Replacing residues in an antibody against a Pandoraea DUF4936 protein

The target is a DUF4936 domain-containing protein from Pandoraea: MAAMHCYVYYRVAGAQASAARALVDALFQRMAAGSSATPRLQIRCDPVTGEHDGATSDATWMELYPDVSPGFVEQLEQQAAQLGLTQLLEGGRHVECFCDAPPCA

The starting antibody Fv has a heavy chain (HC) and a light chain (LC), each numbered sequentially: VH: QVQLVQSGGGVVQPGRSLKLSCLASGYSILDYVSNWVKQRPGRGLEWIGRIYNAVGLPHYNQDFKDRFTISRDKSKNTLYLQMNSLRPEDTAVYYCARQYDNDLEDWGQGTLVTVSS VL: DIQMTQSPSTLSASVGDRVTITCKASENINNQLSWYQQKPGKAPKLLIYGASSLQTGVPSRFSGSGSGTDFTLTISSLQPDDFATYYCGQSKRLDLTFGQGTKVEVK

Predicted complex (target, then binder):
Amino acid sequence: MAAMHCYVYYRVAGAQASAARALVDALFQRMAAGSSATPRLQIRCDPVTGEHDGATSDATWMELYPDVSPGFVEQLEQQAAQLGLTQLLEGGRHVECFCDAPPCA
Amino acid sequence: QVQLVQSGGGVVQPGRSLKLSCLASGYSILDYVSNWVKQRPGRGLEWIGRIYNAVGLPHYNQDFKDRFTISRDKSKNTLYLQMNSLRPEDTAVYYCARQYDNDLEDWGQGTLVTVSS
Amino acid sequence: DIQMTQSPSTLSASVGDRVTITCKASENINNQLSWYQQKPGKAPKLLIYGASSLQTGVPSRFSGSGSGTDFTLTISSLQPDDFATYYCGQSKRLDLTFGQGTKVEVK
């Protein structure tokens, strides 16, 4: 079975960044149990300067979950909702999962 | 069975403090967000605040932030509402509630607090 | 804060009646509206979430509709157990706010 990698992205208001970060760290700890791969948090940055938006504006965050099993996303989003992360964000959490080409076809 | 059993209410004089308790059973409070809601006699519902239990982070309605503190004790699976500098208008039933996503799904039975001279 | 206004404040009805309660938000809350039922001496109970989704264990005679600023709770055929006060609540903002309540009482 080809490895599956899932990416979760959303907008975070500057005023909520500290709370959102704490909740993402808690989410990673809960999802890391029984996982061999370490999830990562990234923030959109300017490809020219390498800088990302600060506390005065909204930022785009990306959660990376490498090498996950089918059913992972359902459990992930349940945990995010339970911890309060989903409610904290004004927009939705957008989820996309990818497998290595061509084994998925 | 999810249960929220409240205690700690009573009659107190203005200016005093009171700490309300909410004991959860059937789940770990660390897995969910908890809220406190006020209801004055014959009145509607007023949200006091919440606590993101996994990280111990509270968020308050500004009307209560200066006098009320939300906390939890994870070893006792218990939520607390500390109320200071109580006023007659704080006379109300106080509810704790378990939040899932955006909604208050499970509620305690309520605790009456009466503030009178 | 987002102000929630319910209408009517009190409603007299008979068993079997179709009951409609409305809730208006002071700004767009998308579908982030919930309905709660409260009987005397008891805590509120969640009925509807996401404006129209029925909570587990709630009878199918309850339904919710609307989006944006105007929302409706409908009881298709009122039962004796439905005489209670109903509250709408919004969660679009982090600070939750509730409507003032609608008391449904025996005609």

All structures and outcomes here are computed predictions, untested by experiment.

The first variant is HC D31T/Y32T/V55K. According to the prediction, it holds the target far worse than the starting design, which remains the current lead. Originally, HC D31 forms a salt bridge with target R30, HC Y32 hydrogen-bonds to target Q82, and HC V55 rests against target A22 and L23. The variant has no reliable pose, but losing a charge pair and putting lysine on a nonpolar patch could both hurt.

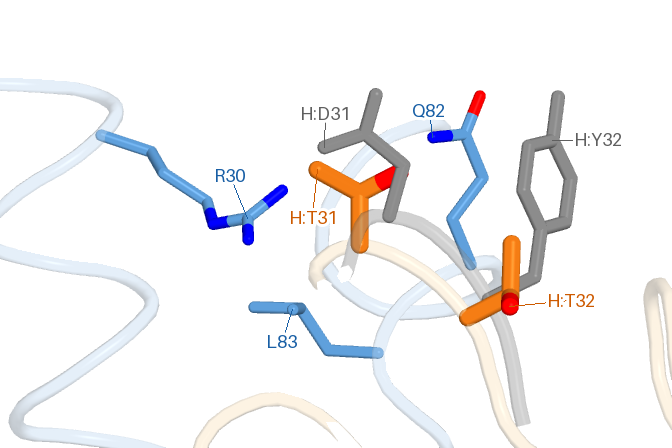
HC D31T/Y32T overlaid on the earlier pose near target R30, Q82 and L83, with old side chains gray, new ones orange and target residues blue. These views use one predicted model apiece and draw its polar contacts as dashes; the text counts only contacts that most of the models share.

For HC R50H/D101T with LC R93K, the computed verdict is strongly detrimental. HC T101 stays against target A81 and gains a hydrogen bond to target Q87, but loses the aspartate's backbone bond to A81. Two contacts with target Q82 also disappear, while the other replaced residues make little contact before or after.

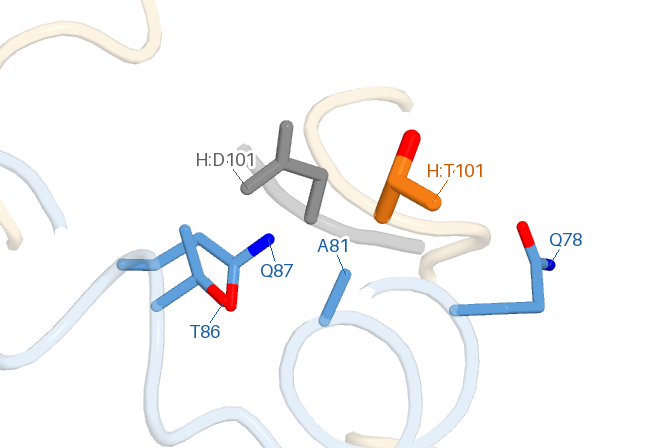
HC D101T near target Q78, A81, T86 and Q87.

With HC Y32H/V55Y and LC S91F, the complex is predicted to form much less readily. The tyrosine bonded to target Q82 goes, and two small side chains become bulky rings. Crowding is plausible, though the new arrangement is uncertain.

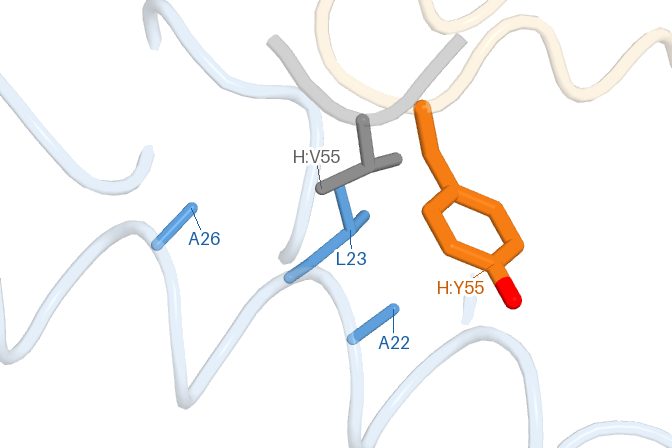
HC V55Y beside target A22, L23 and A26.

HC N53I/A54E with LC N30G makes the predicted hold far worse. Neither asparagine has a steady target partner, and HC A54 only grazes target A26, R30 and L83. Glutamate may not fit there, but without a dependable pose the cause stays open.

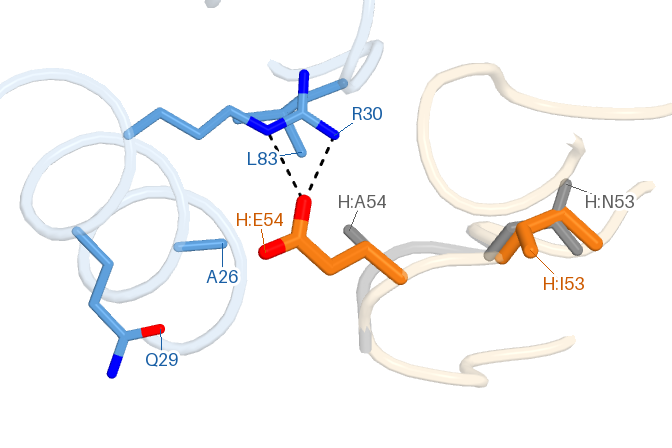
HC N53I/A54E near target A26, Q29, R30 and L83.

HC L57V/Y100D with LC S91D is computed to be very harmful. HC Y100 lies against target A81 and Q82, whereas aspartate finds no lasting contact. The shorter HC V57 hardly reaches target A19. New contacts with target L88 and E90 apparently cannot make up for the lost packing.

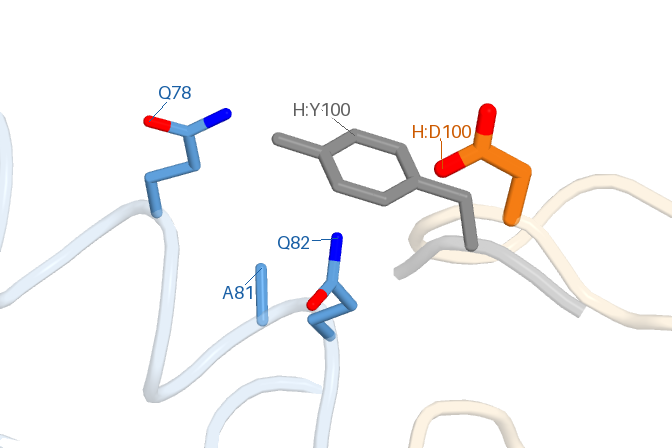
HC Y100D beside target Q78, A81 and Q82.

After HC Y52G/Y100T, the complex is expected to form far less readily. HC Y52 covers target L23 and G84 and hydrogen-bonds to Q87, and glycine has no side chain to do so. The variant cannot be placed reliably, perhaps because two interface rings go at once.

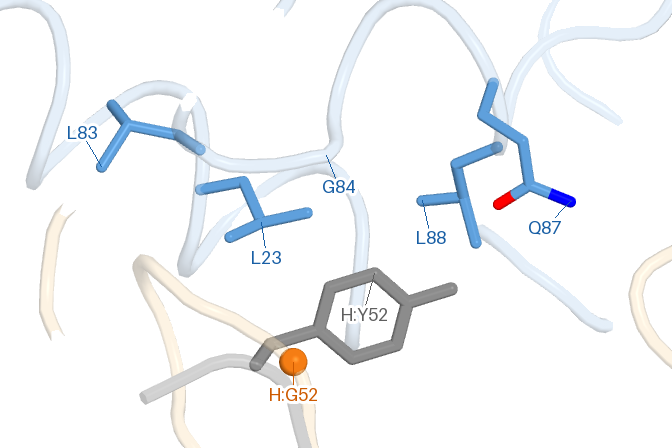
HC Y52G overlaid on the earlier pose near target L23, G84 and Q87.

The prediction for HC V55Y/D101E with LC S91T is a much weaker hold. Larger residues replace the valine against target A22 and L23 and the aspartate against target A81. Their new contacts are uncertain, but both variants so far with HC Y55 fare badly, hinting at limited room.

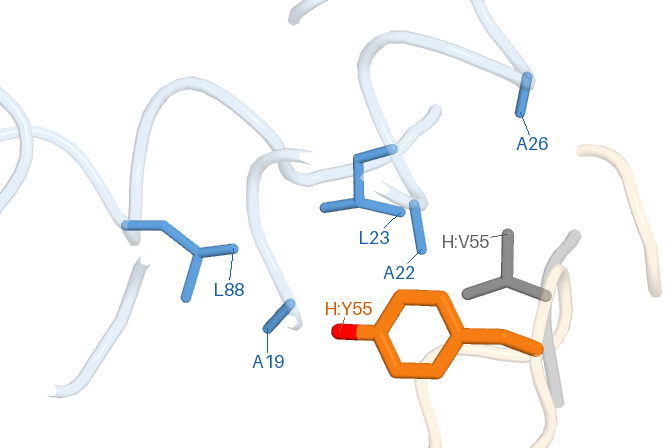
HC V55Y near target A19, A22, L23 and A26.

For HC V55E/Y100E with LC R93K, the modelled verdict is severely detrimental. No trustworthy pose emerges. Glutamates replace two residues that lie against target helices, and shielding their charges from water would probably be costly.

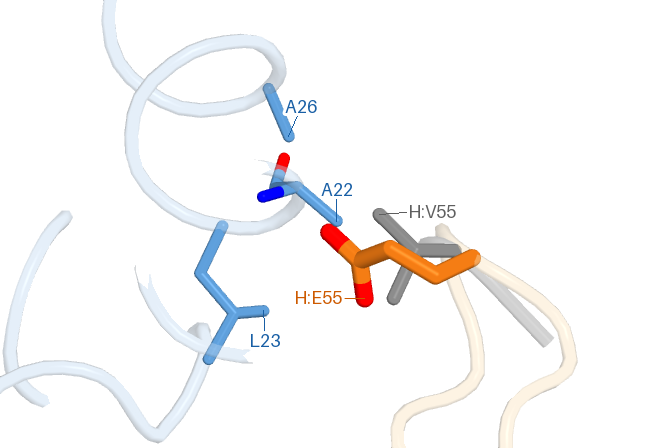
HC V55E overlaid on the earlier pose beside target A22, L23 and A26.

With HC Y52F/N102R, the complex is predicted to form more readily, and this becomes the current lead. HC F52 gives up the hydrogen bond to target Q87 but adds L88 to its contacts with L23 and G84, a nonpolar setting suited to phenylalanine. HC R102 keeps the asparagine's contact with target Q87 and reaches the backbone of T86. Nearby, HC D101 gains a hydrogen bond to target T86, while HC R50 and LC S91 engage target Q87. Either replacement, or both, could be responsible.

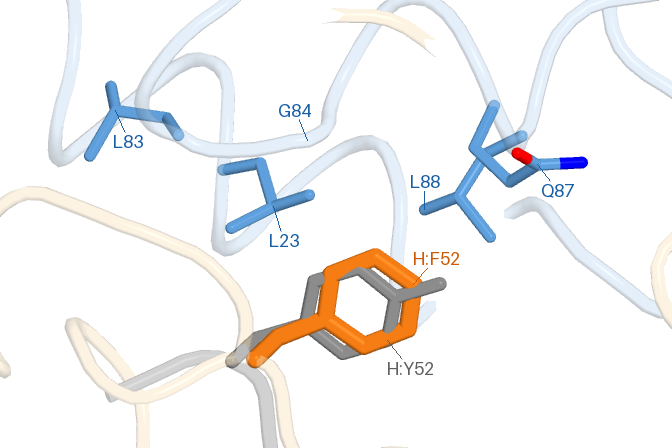
HC Y52F among target L23, G84, Q87 and L88.

According to the prediction, HC Y100D/D101N with LC L94H holds far worse than the new lead. LC L94 normally sits against target Q16, Q87 and L88, while the two HC residues cover target A81, Q82 and T86. The new geometry is unresolved, but polar substitutes for leucine and tyrosine may weaken both patches.

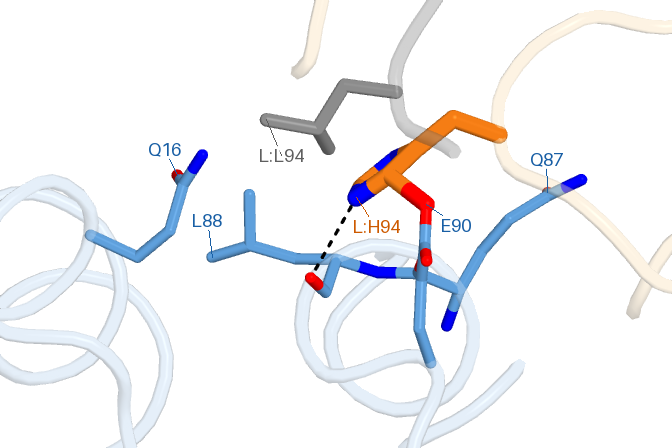
LC L94H near target Q16, Q87, L88 and E90.

HC V33I/L57F comes out as strongly detrimental in the calculation. HC V33 brushes target Q82, L83 and G84, and HC L57 leans on target A19. Both replacements stay hydrophobic, so size or shape may be the problem, though there is no firm pose to confirm it.

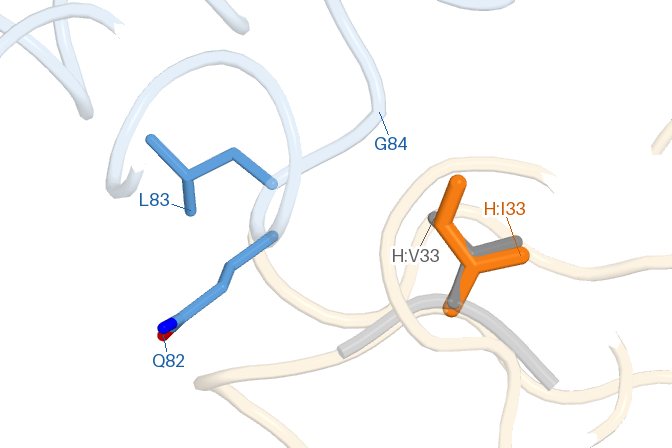
HC V33I beside target Q82, L83 and G84.

After HC F52V/D101Y, the modelled complex forms much less readily. Valine is probably too short to span target L23, G84 and L88, and tyrosine displaces the aspartate bonded to target T86. Where either new residue would settle is unclear.

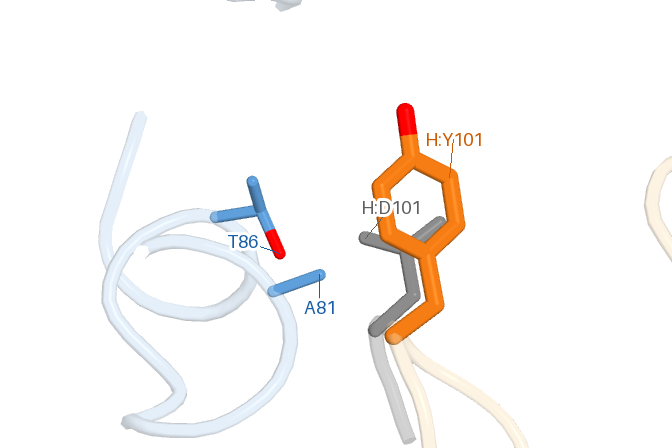
HC D101Y overlaid on the earlier pose beside target A81 and T86.

HC V55W/Q99L is predicted to loosen the hold greatly. Leucine cannot reproduce the glutamine's hydrogen bond to target Q87, and tryptophan may overcrowd the surface at target A22 and L23. The pose is too uncertain to separate these explanations.

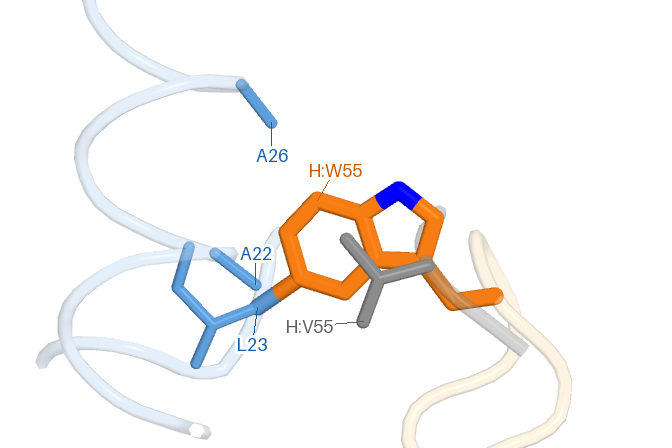
HC V55W beside target A22, L23 and A26.

The computed verdict on HC V33Q/A54D/Q99S is a large loss. Two small nonpolar residues near target L83 turn polar or charged, and serine may fall short of target Q87. No dependable new contacts can be read from the model.

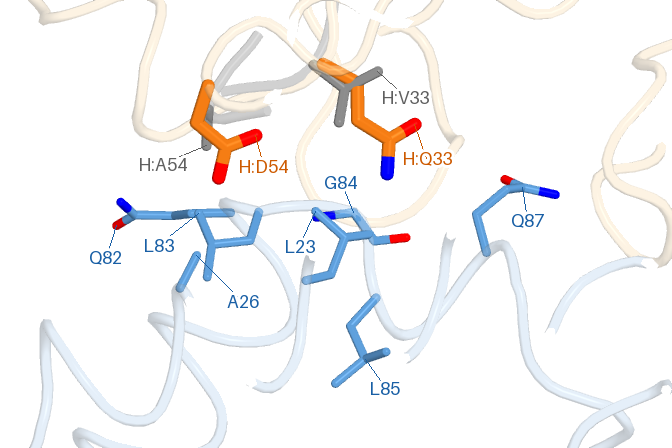
HC V33Q/A54D overlaid on the earlier pose near target A26, Q82, L83 and G84.

With HC A54Y/D101L, the complex is expected to form far less readily. A large ring replaces the alanine skimming target R30 and L83, and a leucine side chain cannot hydrogen-bond to target T86. Either might explain why the variant finds no convincing pose.

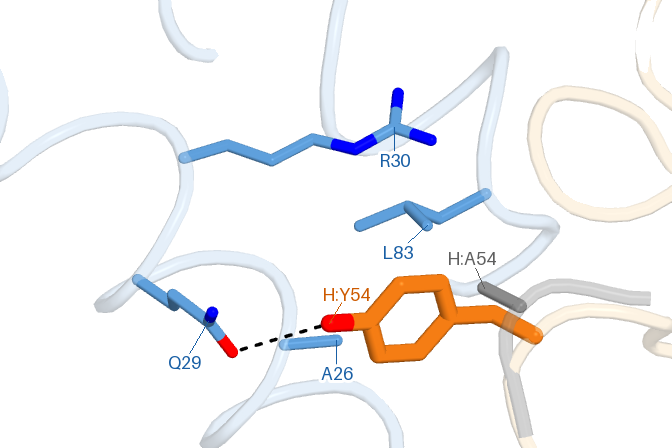
HC A54Y near target A26, Q29, R30 and L83.

In the prediction, HC F52I/Y100N with LC S91D holds much worse. HC I52 keeps the ring's three partners, but HC N100 loses target A81 and only grazes Q82. LC D91 drops the serine's backbone bond to target Q87, and HC L57 slips from target A19. The damage seems spread across the interface.

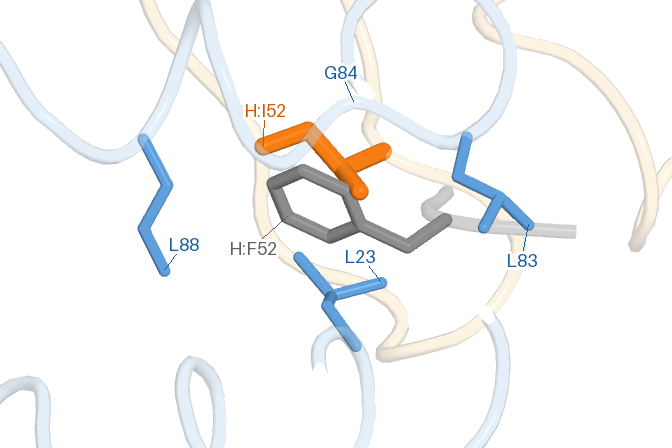
HC F52I among target L23, L83, G84 and L88.

For HC F52Y/V55I with LC Q32Y, the computed verdict is beneficial. It becomes the current lead, still carrying HC R102. HC I55 keeps the valine's contacts with target A22 and L23, and LC Y32 just reaches target G91, where glutamine had no steady partner. HC R50 now hydrogen-bonds to target Q87, but HC Y52 loses target L88, and HC R102 and LC S91 each lose a hydrogen bond. Extra nonpolar surface may help, though these mixed changes do not clearly explain the gain.

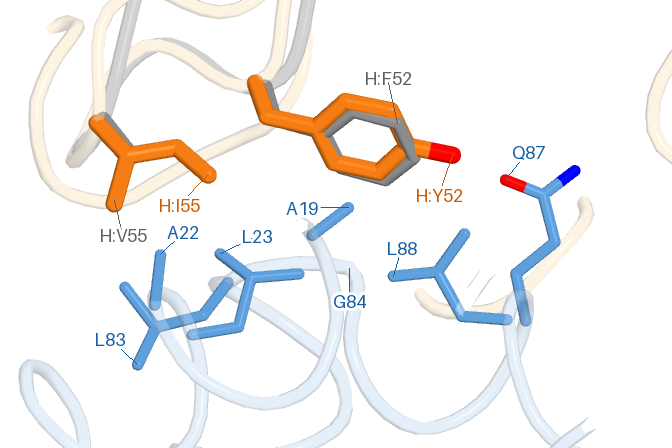
HC F52Y/V55I near target A22, L23, G84 and L88.

With HC Y52F/G56N/D103R, the complex is predicted to form more readily, and all three replacements are kept. HC F52 regains target L88, and HC R102 bonds to the backbone at both target T86 and L89. HC positions 56 and 103 have no steady target contact before or after, so any contribution from them is probably indirect.

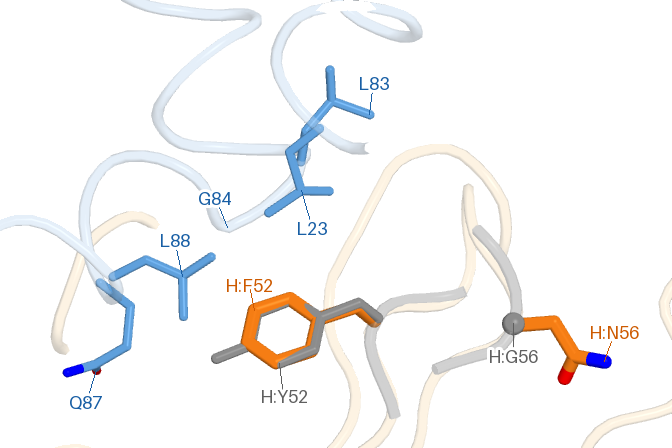
HC Y52F/G56N near target L23, G84, Q87 and L88.

This last variant is the best overall and is predicted to be far better than the start. It carries HC Y52F/V55I/G56N/N102R/D103R and LC Q32Y: VH: QVQLVQSGGGVVQPGRSLKLSCLASGYSILDYVSNWVKQRPGRGLEWIGRIFNAINLPHYNQDFKDRFTISRDKSKNTLYLQMNSLRPEDTAVYYCARQYDRRLEDWGQGTLVTVSS VL: DIQMTQSPSTLSASVGDRVTITCKASENINNYLSWYQQKPGKAPKLLIYGASSLQTGVPSRFSGSGSGTDFTLTISSLQPDDFATYYCGQSKRLDLTFGQGTKVEVK

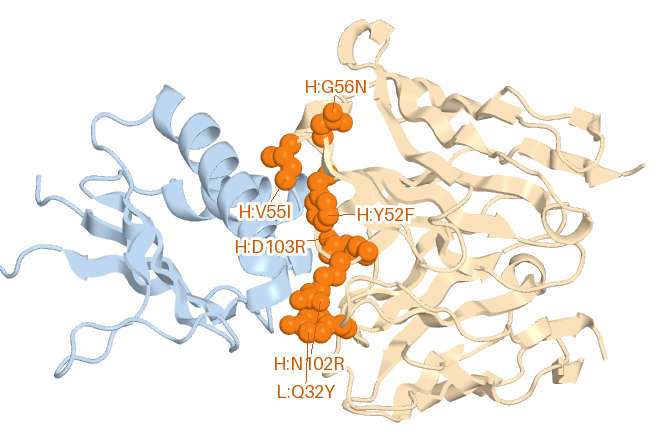
The final complex, with the target pale blue, the binder pale orange and side chains that differ from the start as orange spheres.

The predictions favor a binder that covers the target's nonpolar helical surface with side chains of matching size. That means an aromatic ring at HC 52, where phenylalanine reaches target L23, G84 and L88, and isoleucine or valine at HC 55 against target A22 and L23. Leucines at HC 57 and LC 94 extend the cover to target A19 and L88.

Around this patch, they favor specific polar partners: HC D31 for target R30, HC Q99 for target Q87, HC D101 for target A81 and T86, and a long hydrogen-bond donor, HC R102, for the target backbone at T86 and L89. Tyrosines at HC 32 and 100 lie against target Q82, and in the confidently modelled final complex LC Y32 bonds to the backbone of target G91.

The predictions argue against rings or charges at HC 54 and 55, small or acidic residues in place of HC Y100, and giving up HC D101 or the ring at HC 52. Because every variant combines replacements, these preferences are inferred from patterns, and none is established in isolation.